# Designing a minibinder for the RCK C-terminal domain of KPN78578_40470

The target is the RCK C-terminal domain of the putative transport protein KPN78578_40470 from Klebsiella pneumoniae subsp. pneumoniae.

Target sequence: RFEESSGNGHAHLHTINVRVENPNLNQMAIQDVPMLNNDNIVCSRLKRGELLMVPAPGTLIQAGDLLHLVGRPEDLHNAQLVIGQ

Starting binder sequence: NEKEKLETILKLLKIINENEEIPEKILEKMTKKIAKSLKKLNKKYLKKVIEILEKLYEKYQKIALKSSEDDINADIKIYYLKYLIRKAKKLAKQ

Folding the sequences together gives this model.
Amino acid sequence: RFEESSGNGHAHLHTINVRVENPNLNQMAIQDVPMLNNDNIVCSRLKRGELLMVPAPGTLIQAGDLLHLVGRPEDLHNAQLVIGQ
Amino acid sequence: NEKEKLETILKLLKIINENEEIPEKILEKMTKKIAKSLKKLNKKYLKKVIEILEKLYEKYQKIALKSSEDDINADIKIYYLKYLIRKAKKLAKQ
């Protein structure tokens, strides 16, 4: 969380784009996805083919979706490992 | 005292709303002050602040959608606003 990481000095919020490549996450609501079901990461946009949208917690992700994630580098790295590779 | 804390929250949220770019360290400090002030509010004031926070959150989600991927100003605000919404809702349940 940002309070704990502020004590470490160098953690800053970053963004990454992660493609949903883990087939176990297909048709899962964002609020239920590991690493996205907490306060440490926010998904600020979702691209599905040519469509760009603002996701809601109940939005179902699909394999191939591109998720724009906001968080600290360590949290984003872990999310990338779970969601996309 | 509660009115003073509410006024502090609203003033800080107005600054967040009116400034396109806020250095992350400053936004984090403002967020911590808002969070501390939220703890001092009764449930009526908390519900009012939640409504304002959710409107700001939705505003910046739309801005982020239109922003270049290199421009993370709206994304940073979304991150901290979501934290404040969750904090305020938890306090309102107590």
């Amino acid at each position: 969380r940002f309070e704990e990481s502020s004590g470490n000095g160098h953690a800053h919020l970053h963004t990454i784009n992660v493609r949903v490549e883990n087939p176990n996450l297909n048709q899962m609501a964002i609020q239920d996805v590991p690493m996205l079901n907490n306060d440490n990461i926010v998904c600020s946009r979702l691209k599905r083919g040519e469509l760009l949208m603002v996701p809601a917690p109940g939005t179902l992700i699909q394999a191939g979706d591109l998720l724009h994630l906001v968080g600290r580098p360590e949290d984003l790295h872990n999310a990338q490992l779970v969601i996309g590779q | 005292n509660e009115k003073e804390k509410l006024e502090t929250i609203l003033k800080l949220l107005k600054i967040i709303n009116e400034n396109e770019e806020i250095p992350e360290k400053i936004l984090e400090k403002m967020t911590k002050k808002i969070a501390k002030s939220l703890k001092k509010l009764n449930k009526k004031y908390l519900k009012k602040v939640i409504e304002i926070l959710e409107k700001l959150y939705e505003k910046y989600q739309k801005i982020a959608l239109k922003s270049s991927e290199d421009d993370i100003n709206a994304d940073i605000k979304i991150y901290y606003l979501k934290y404040l919404i969750r904090k305020a809702k938890k306090l309102a349940k107590q």

All structures and binding changes described here are computed predictions, and none has been measured.

## The target's strands and the area around Val54

What happens on changing binder tyrosine 79 to phenylalanine? The tyrosine, in helix 4, rests against the target's Leu13, Asn40, Val42, Val70 and Gly71.

Prediction: The mutant comes out ahead in the prediction and becomes the baseline, the design on which further mutations are made. Phenylalanine keeps the same neighbours, and binder Arg86 gains a hydrogen bond to target Asn37. This largely nonpolar patch probably suits a ring with no hydroxyl to bury.

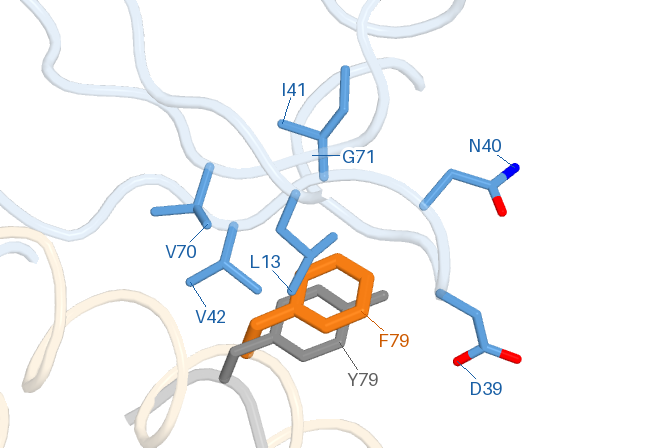
Tyrosine 79 to phenylalanine, with the old side chain gray, the new one orange and target residues, including Leu13, Val42 and Val70, blue. Throughout, dashed lines are the polar contacts of just the one model drawn; the text goes by what most predictions agree on, which may be fewer bonds.

How does changing binder lysine 62 to tryptophan affect the interface? This helix 3 lysine only grazes target Val54.

Prediction: The modelled interaction gets stronger, and Trp62 joins the baseline. Its broad ring packs against Val54, and the added nonpolar contact likely outweighs a hydrogen bond lost between binder Asp75 and target His68.

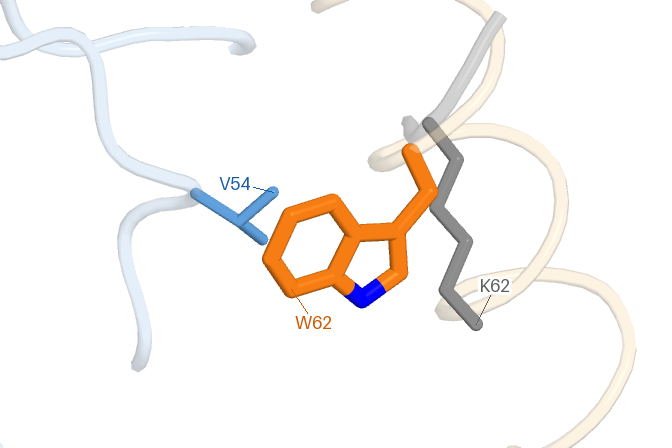
Lysine 62 to tryptophan, beside target Val54.

What follows from changing binder glutamine 61 to leucine? The glutamine lies against target Val54 and hydrogen-bonds to the backbone of Pro55.

Prediction: Predicted binding is about the same, so the baseline keeps Gln61. Leucine gives up the hydrogen bond and touches target Ser44 as well as Val54. Binder Asp75 regains its bond to target His68 and binder Ile78 meets target Ser44, but binder Glu28, Tyr80 and Tyr83 lose contact with target Phe2. The gains and losses may cancel.

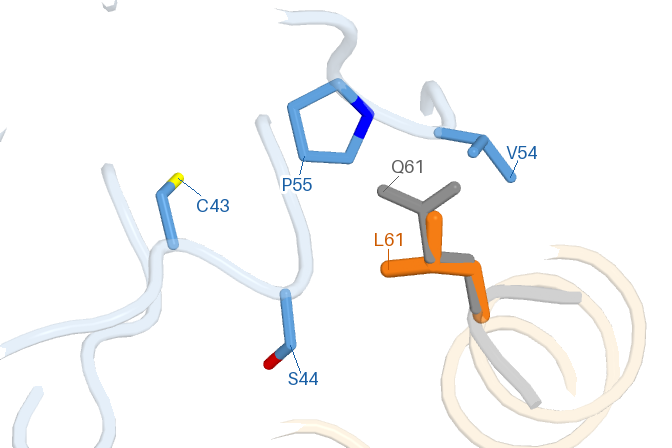
Glutamine 61 to leucine, with target Ser44, Val54 and Pro55.

## The target's N-terminal stretch

What is the effect of changing binder glutamate 24 to leucine? From helix 2, the glutamate contacts target His12 and Leu13 and hydrogen-bonds to the Leu13 backbone.

Prediction: The mutation is predicted to impair binding and is dropped. Leucine touches target Ala11, His12 and Leu13, and binder Asp75 gains a salt bridge to target Arg45. Leucine's side chain cannot hydrogen-bond, however, and that probably costs more than the new contacts supply.

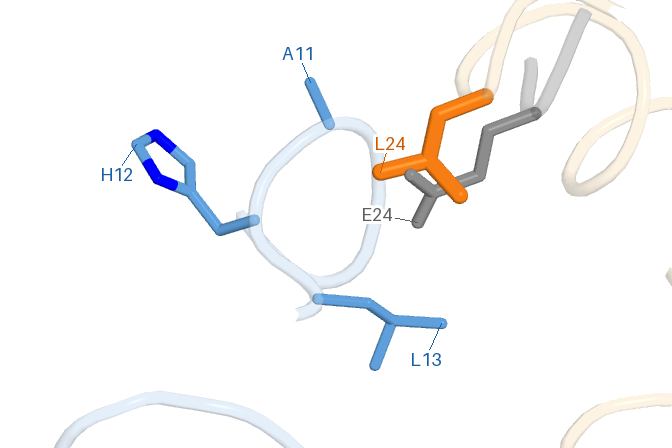
Glutamate 24 to leucine, near target Ala11, His12 and Leu13.

Does changing binder lysine 32 to histidine matter? The lysine, also in helix 2, leans on target Phe2.

Prediction: The modelled interaction is essentially unchanged, and Lys32 stays. Histidine makes no lasting contact with the target, which suggests that the contact with Phe2 is worth little.

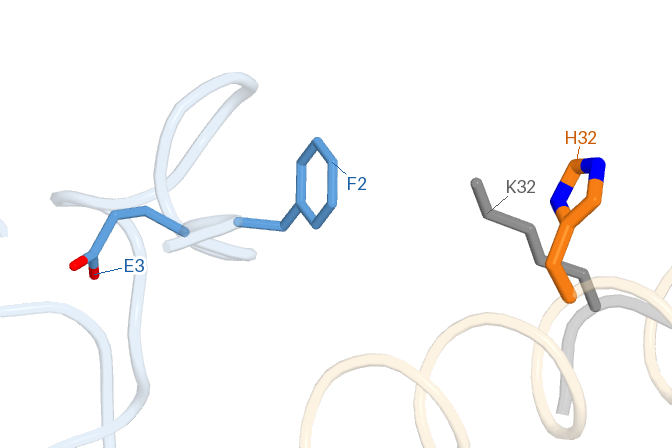
Lysine 32 to histidine, with target Phe2 and Glu3.

## Across the target's strands and adjoining loops

How does the design respond to changing binder lysine 82 to histidine? This helix 4 lysine packs against target Val42.

Prediction: Binding is predicted to improve, and His82 is carried forward. Histidine keeps the Val42 contact and hydrogen-bonds to the backbone of target Asn38. Binder Asp75 bonds to target His68 and binder Ile78 meets target Ser44, while binder Ser67 and Ile72 lose their contacts with target Arg45 and Thr15, respectively. The compact polar ring may fit this loop edge well, though with so many shifts the cause is uncertain.

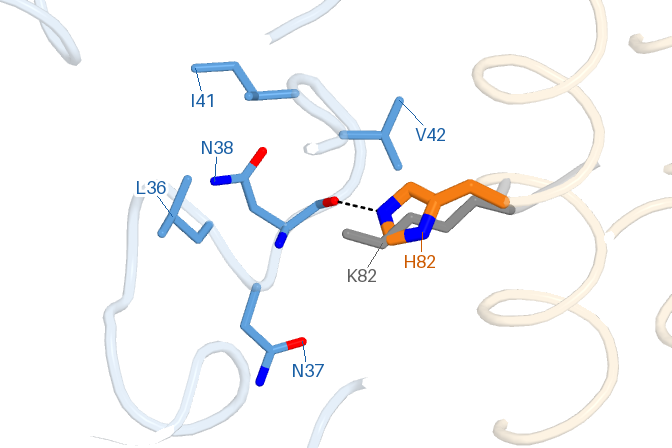
Lysine 82 to histidine, with target Asn38, Ile41 and Val42.

What comes of changing binder leucine 65 to histidine? The leucine, in helix 3, sits against target Leu52, Met53 and Val54.

Prediction: This mutant comes out behind in the prediction, so Leu65 remains. Histidine touches the same residues, but a polar ring is probably a poorer partner for such a hydrophobic patch.

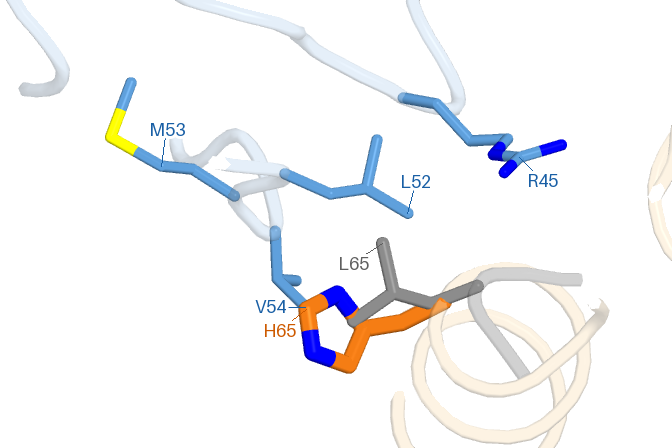
Leucine 65 to histidine, among target Leu52, Met53 and Val54.

What about changing binder isoleucine 76 to leucine? The helix 4 isoleucine contacts target Leu13.

Prediction: The model shows no real difference, and the baseline keeps Ile76. Leucine also reaches Leu13, so the branching of the side chain seems unimportant here.

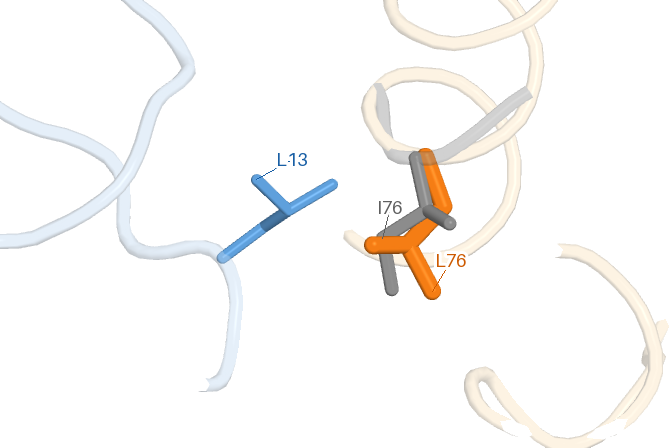
Isoleucine 76 to leucine, next to target Leu13.

What does changing binder arginine 86 to histidine do? From helix 4, the arginine hydrogen-bonds to target Asn37, packs against Asn38 and forms a salt bridge with Asp39.

Prediction: The modelled interaction gets much weaker, and the mutation is discarded. Histidine touches and hydrogen-bonds to Asp39 alone, and binder His82 loses its bond to the target's Asn38 backbone. The shorter, mostly neutral side chain apparently cannot engage the whole loop.

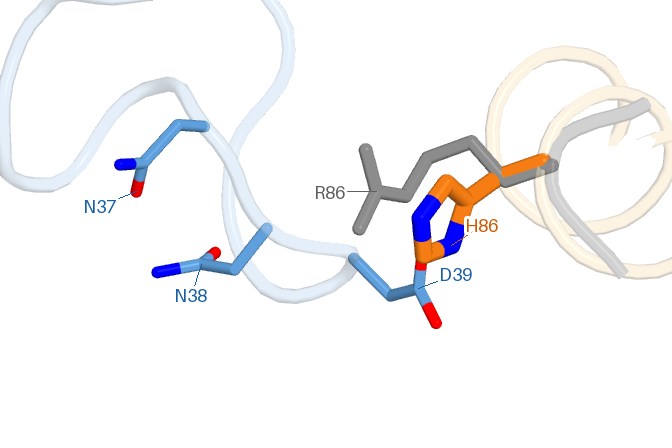
Arginine 86 to histidine, at target Asn37, Asn38 and Asp39.

How does changing binder tyrosine 57 to glutamate turn out? This helix 3 tyrosine only brushes target Val42.

Prediction: The mutant falls far behind in the prediction, and Tyr57 stays. Glutamate also just brushes Val42, and the hydrogen bond to the target's Asn38 backbone passes from binder His82 to Arg86. These contacts do not explain so large a loss. The ring may support the binder's own fold, or a negative charge may be unwelcome here.

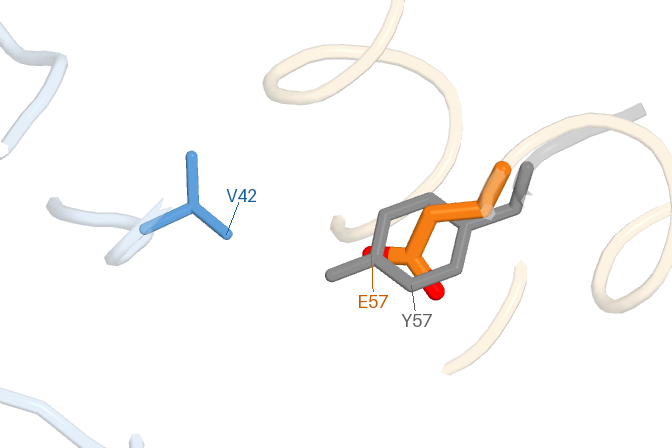
Tyrosine 57 to glutamate, near target Val42.

## Target Leu13, Arg72 and the Asn37 to Asp39 loop

What results from changing binder tyrosine 80 to leucine? The helix 4 tyrosine touches target Phe2 and Leu13.

Prediction: Predicted binding holds level, and Tyr80 is retained. Leucine keeps only the Phe2 contact, while binder Tyr83 touches and hydrogen-bonds to target Glu3 and binder Arg86 bonds to the target's Asn38 backbone. Either these compensate, or the contact between Tyr80 and Leu13 contributes little.

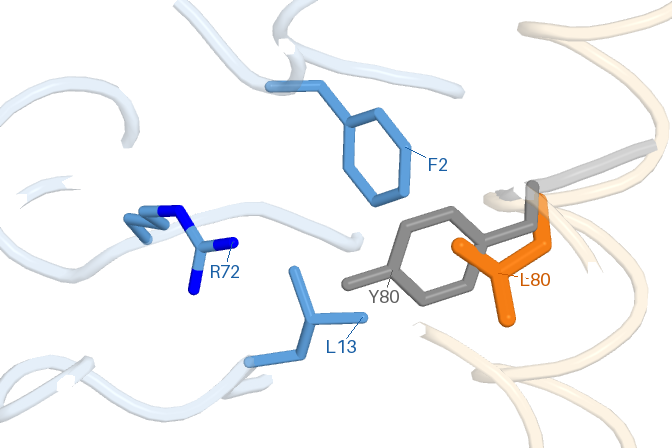
Tyrosine 80 to leucine, with target Phe2, Leu13 and Arg72.

What happens on changing binder arginine 86 to lysine? The arginine engages target Asn37, Asn38 and Asp39.

Prediction: The mutation is predicted to impair binding greatly, so Arg86 stays. Lysine preserves the salt bridge to Asp39 but contacts neither asparagine, and binder His82 again loses its bond to target Asn38. Positive charge alone seems insufficient. Arginine's flat guanidinium group can donate hydrogen bonds to several partners at once.

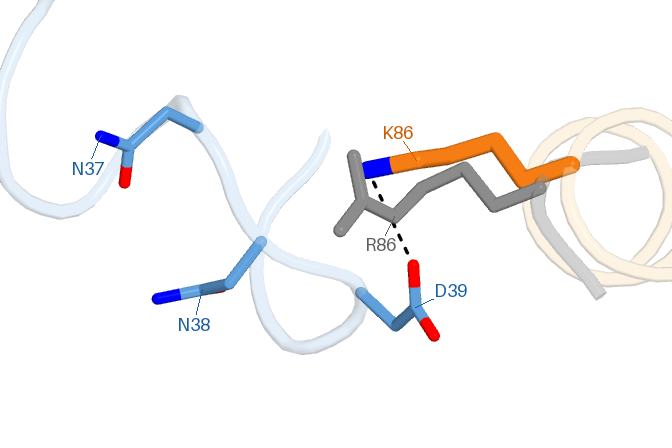
Arginine 86 to lysine, beside target Asn37, Asn38 and Asp39.

How does the design fare on changing binder tyrosine 80 to tryptophan? In the baseline, the tyrosine lies against target Phe2 and Leu13.

Prediction: The modelled interaction is neither stronger nor weaker to any clear degree, and the baseline stands. Tryptophan touches only Leu13. Together with the leucine mutant, this suggests that neither contact is essential by itself.

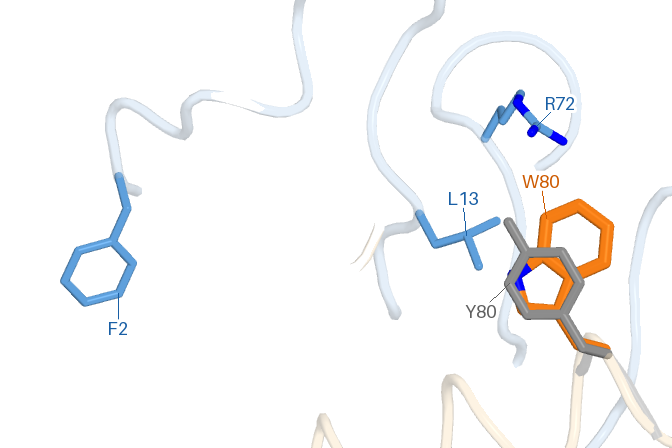
Tyrosine 80 to tryptophan, with target Phe2, Leu13 and Arg72.

What is the effect of changing binder glutamate 24 to lysine? The glutamate packs against target His12 and Leu13 and bonds to the Leu13 backbone.

Prediction: The modelled interaction gets weaker, and Glu24 is kept. Lysine hardly reaches Leu13, and binder Glu28 loses its salt bridge to target Arg72. Both replacements at position 24 remove the backbone hydrogen bond, which points to a need for an acceptor there.

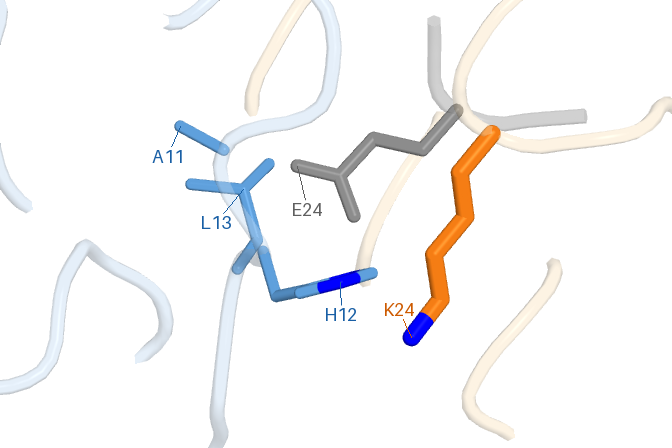
Glutamate 24 to lysine, near target Ala11, His12 and Leu13.

What follows from changing binder isoleucine 76 to glutamate? The isoleucine's partner on the target is Leu13.

Prediction: The mutant ties with the baseline in the prediction and is not adopted. Glutamate still packs against Leu13, perhaps through its carbon stem with the charge facing water. The tolerance for both leucine and glutamate suggests a partly exposed position.

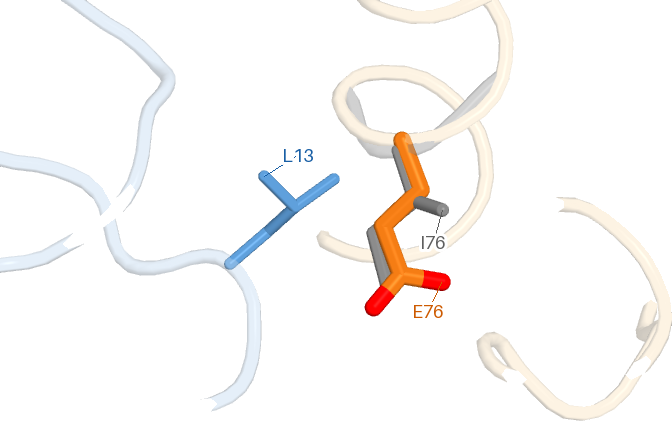
Isoleucine 76 to glutamate, next to target Leu13.

Does changing binder glutamate 28 to aspartate make a difference? This helix 2 glutamate forms a salt bridge with target Arg72.

Prediction: Predicted binding scarcely moves, and Glu28 remains. The shorter aspartate holds no persistent contact with the target, so the salt bridge probably adds little, as is common for ion pairs exposed to water.

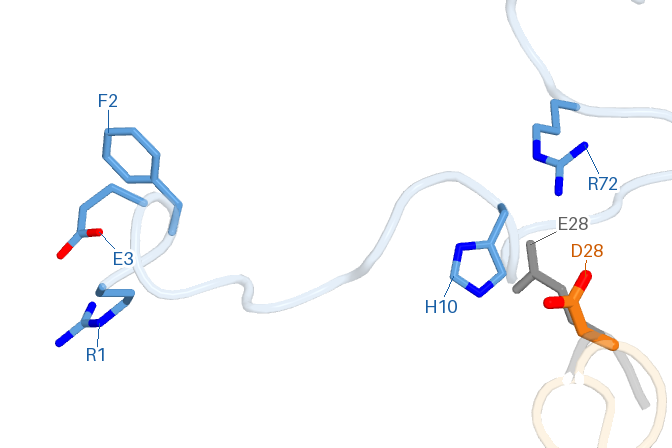
Glutamate 28 to aspartate, with target Phe2, Glu3 and Arg72.

## Target Ser44, Val54 and the loop around Asn38

What does changing binder glutamine 61 to leucine do in a baseline that now carries His82? The glutamine still touches target Val54 and bonds to the Pro55 backbone.

Prediction: This time the mutant comes out ahead in the prediction, and Leu61 enters the baseline. Leucine packs against target Ser44 and Val54, and binder Leu65 gains a contact with target Arg45. The losses at target Phe2 do not recur, which may let the extra packing pay off. A mutation's predicted effect can depend on the rest of the binder.

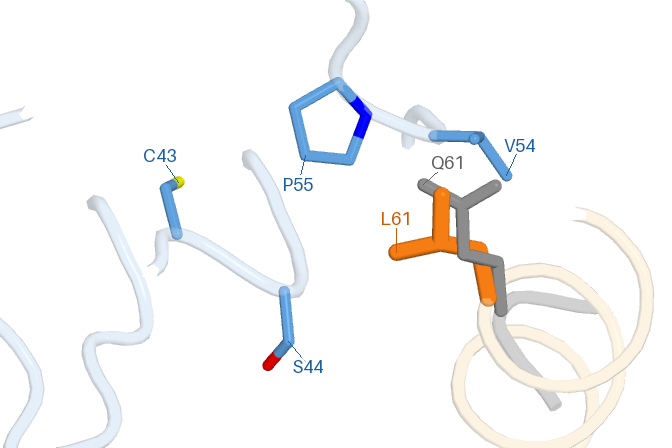
Glutamine 61 to leucine in the His82 design, with target Ser44, Val54 and Pro55.

What comes of changing binder arginine 86 to tyrosine? The arginine now hydrogen-bonds to target Asn37 and the Asn38 backbone, packs against Asn38 and pairs with Asp39.

Prediction: Binding is predicted to weaken, and the mutation is set aside. Tyrosine lies against Asn38 and Asp39 without hydrogen bonds or a salt bridge. Like histidine and lysine, it fails to reproduce arginine's set of polar contacts, the likely reason for the loss.

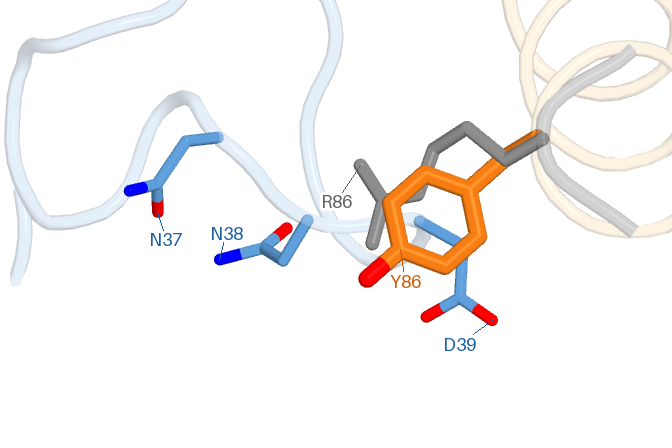
Arginine 86 to tyrosine, at target Asn37, Asn38 and Asp39.

What about changing binder histidine 82 to arginine? In this baseline, the histidine contacts only target Val42.

Prediction: The modelled interaction stays about as strong, so His82 is kept. Arginine retains the Val42 contact and hydrogen-bonds to the backbones of target Asn38 and Ile41. Binder Ser67, Glu69 and Ile72 also gain contacts with target Arg45, Asn17 and Thr15, respectively. Why these bring no predicted gain is unclear, but extra contacts are evidently no guarantee.

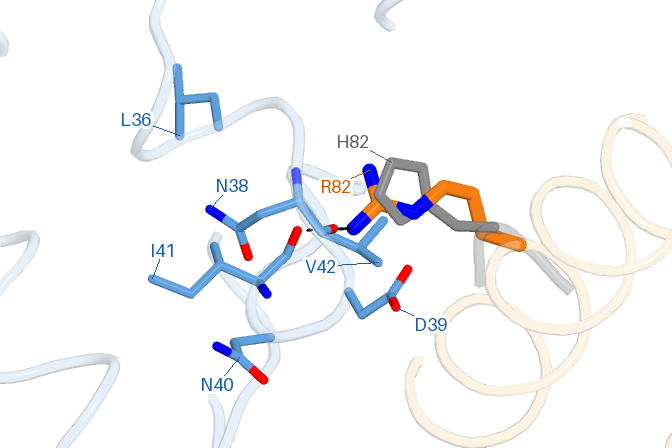
Histidine 82 to arginine, with target Asn38, Ile41 and Val42.

## The whole interface

The best design combines tyrosine 79 to phenylalanine, lysine 62 to tryptophan, lysine 82 to histidine and glutamine 61 to leucine. It comes out far ahead of the starting binder in the prediction, and its interface is modelled with confidence.

Final binder sequence: NEKEKLETILKLLKIINENEEIPEKILEKMTKKIAKSLKKLNKKYLKKVIEILEKLYEKYLWIALKSSEDDINADIKIFYLHYLIRKAKKLAKQ

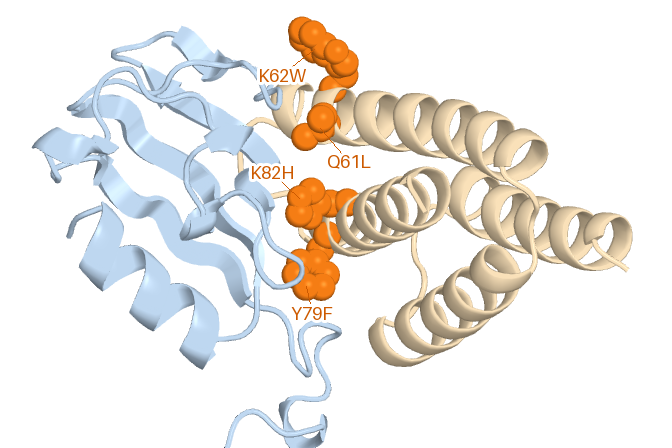
The final complex, with the target pale blue, the binder pale orange and the side chains that differ from the start as orange spheres.

The predictions favor nonpolar packing in two areas. Binder Phe79 covers the patch around target Leu13, Val42 and Val70, while binder Leu61, Trp62 and Leu65 gather around target Val54. Between them, binder Asp75 hydrogen-bonds to target Ser44 and His68, though it was never mutated.

At the target's loops, the predictions favor specific polar groups: arginine at binder position 86 for target Asn37, Asn38 and Asp39, and glutamate at binder position 24 for the backbone of target His12 and Leu13. Binder position 82 does better with histidine than lysine, and arginine matches histidine. Binder positions 28, 32, 76 and 80 tolerate the substitutions tried.

The changes the predictions disfavor are replacing binder Arg86, even with lysine, removing the acceptor at position 24, putting polar histidine at position 65 and exchanging Tyr57 for glutamate.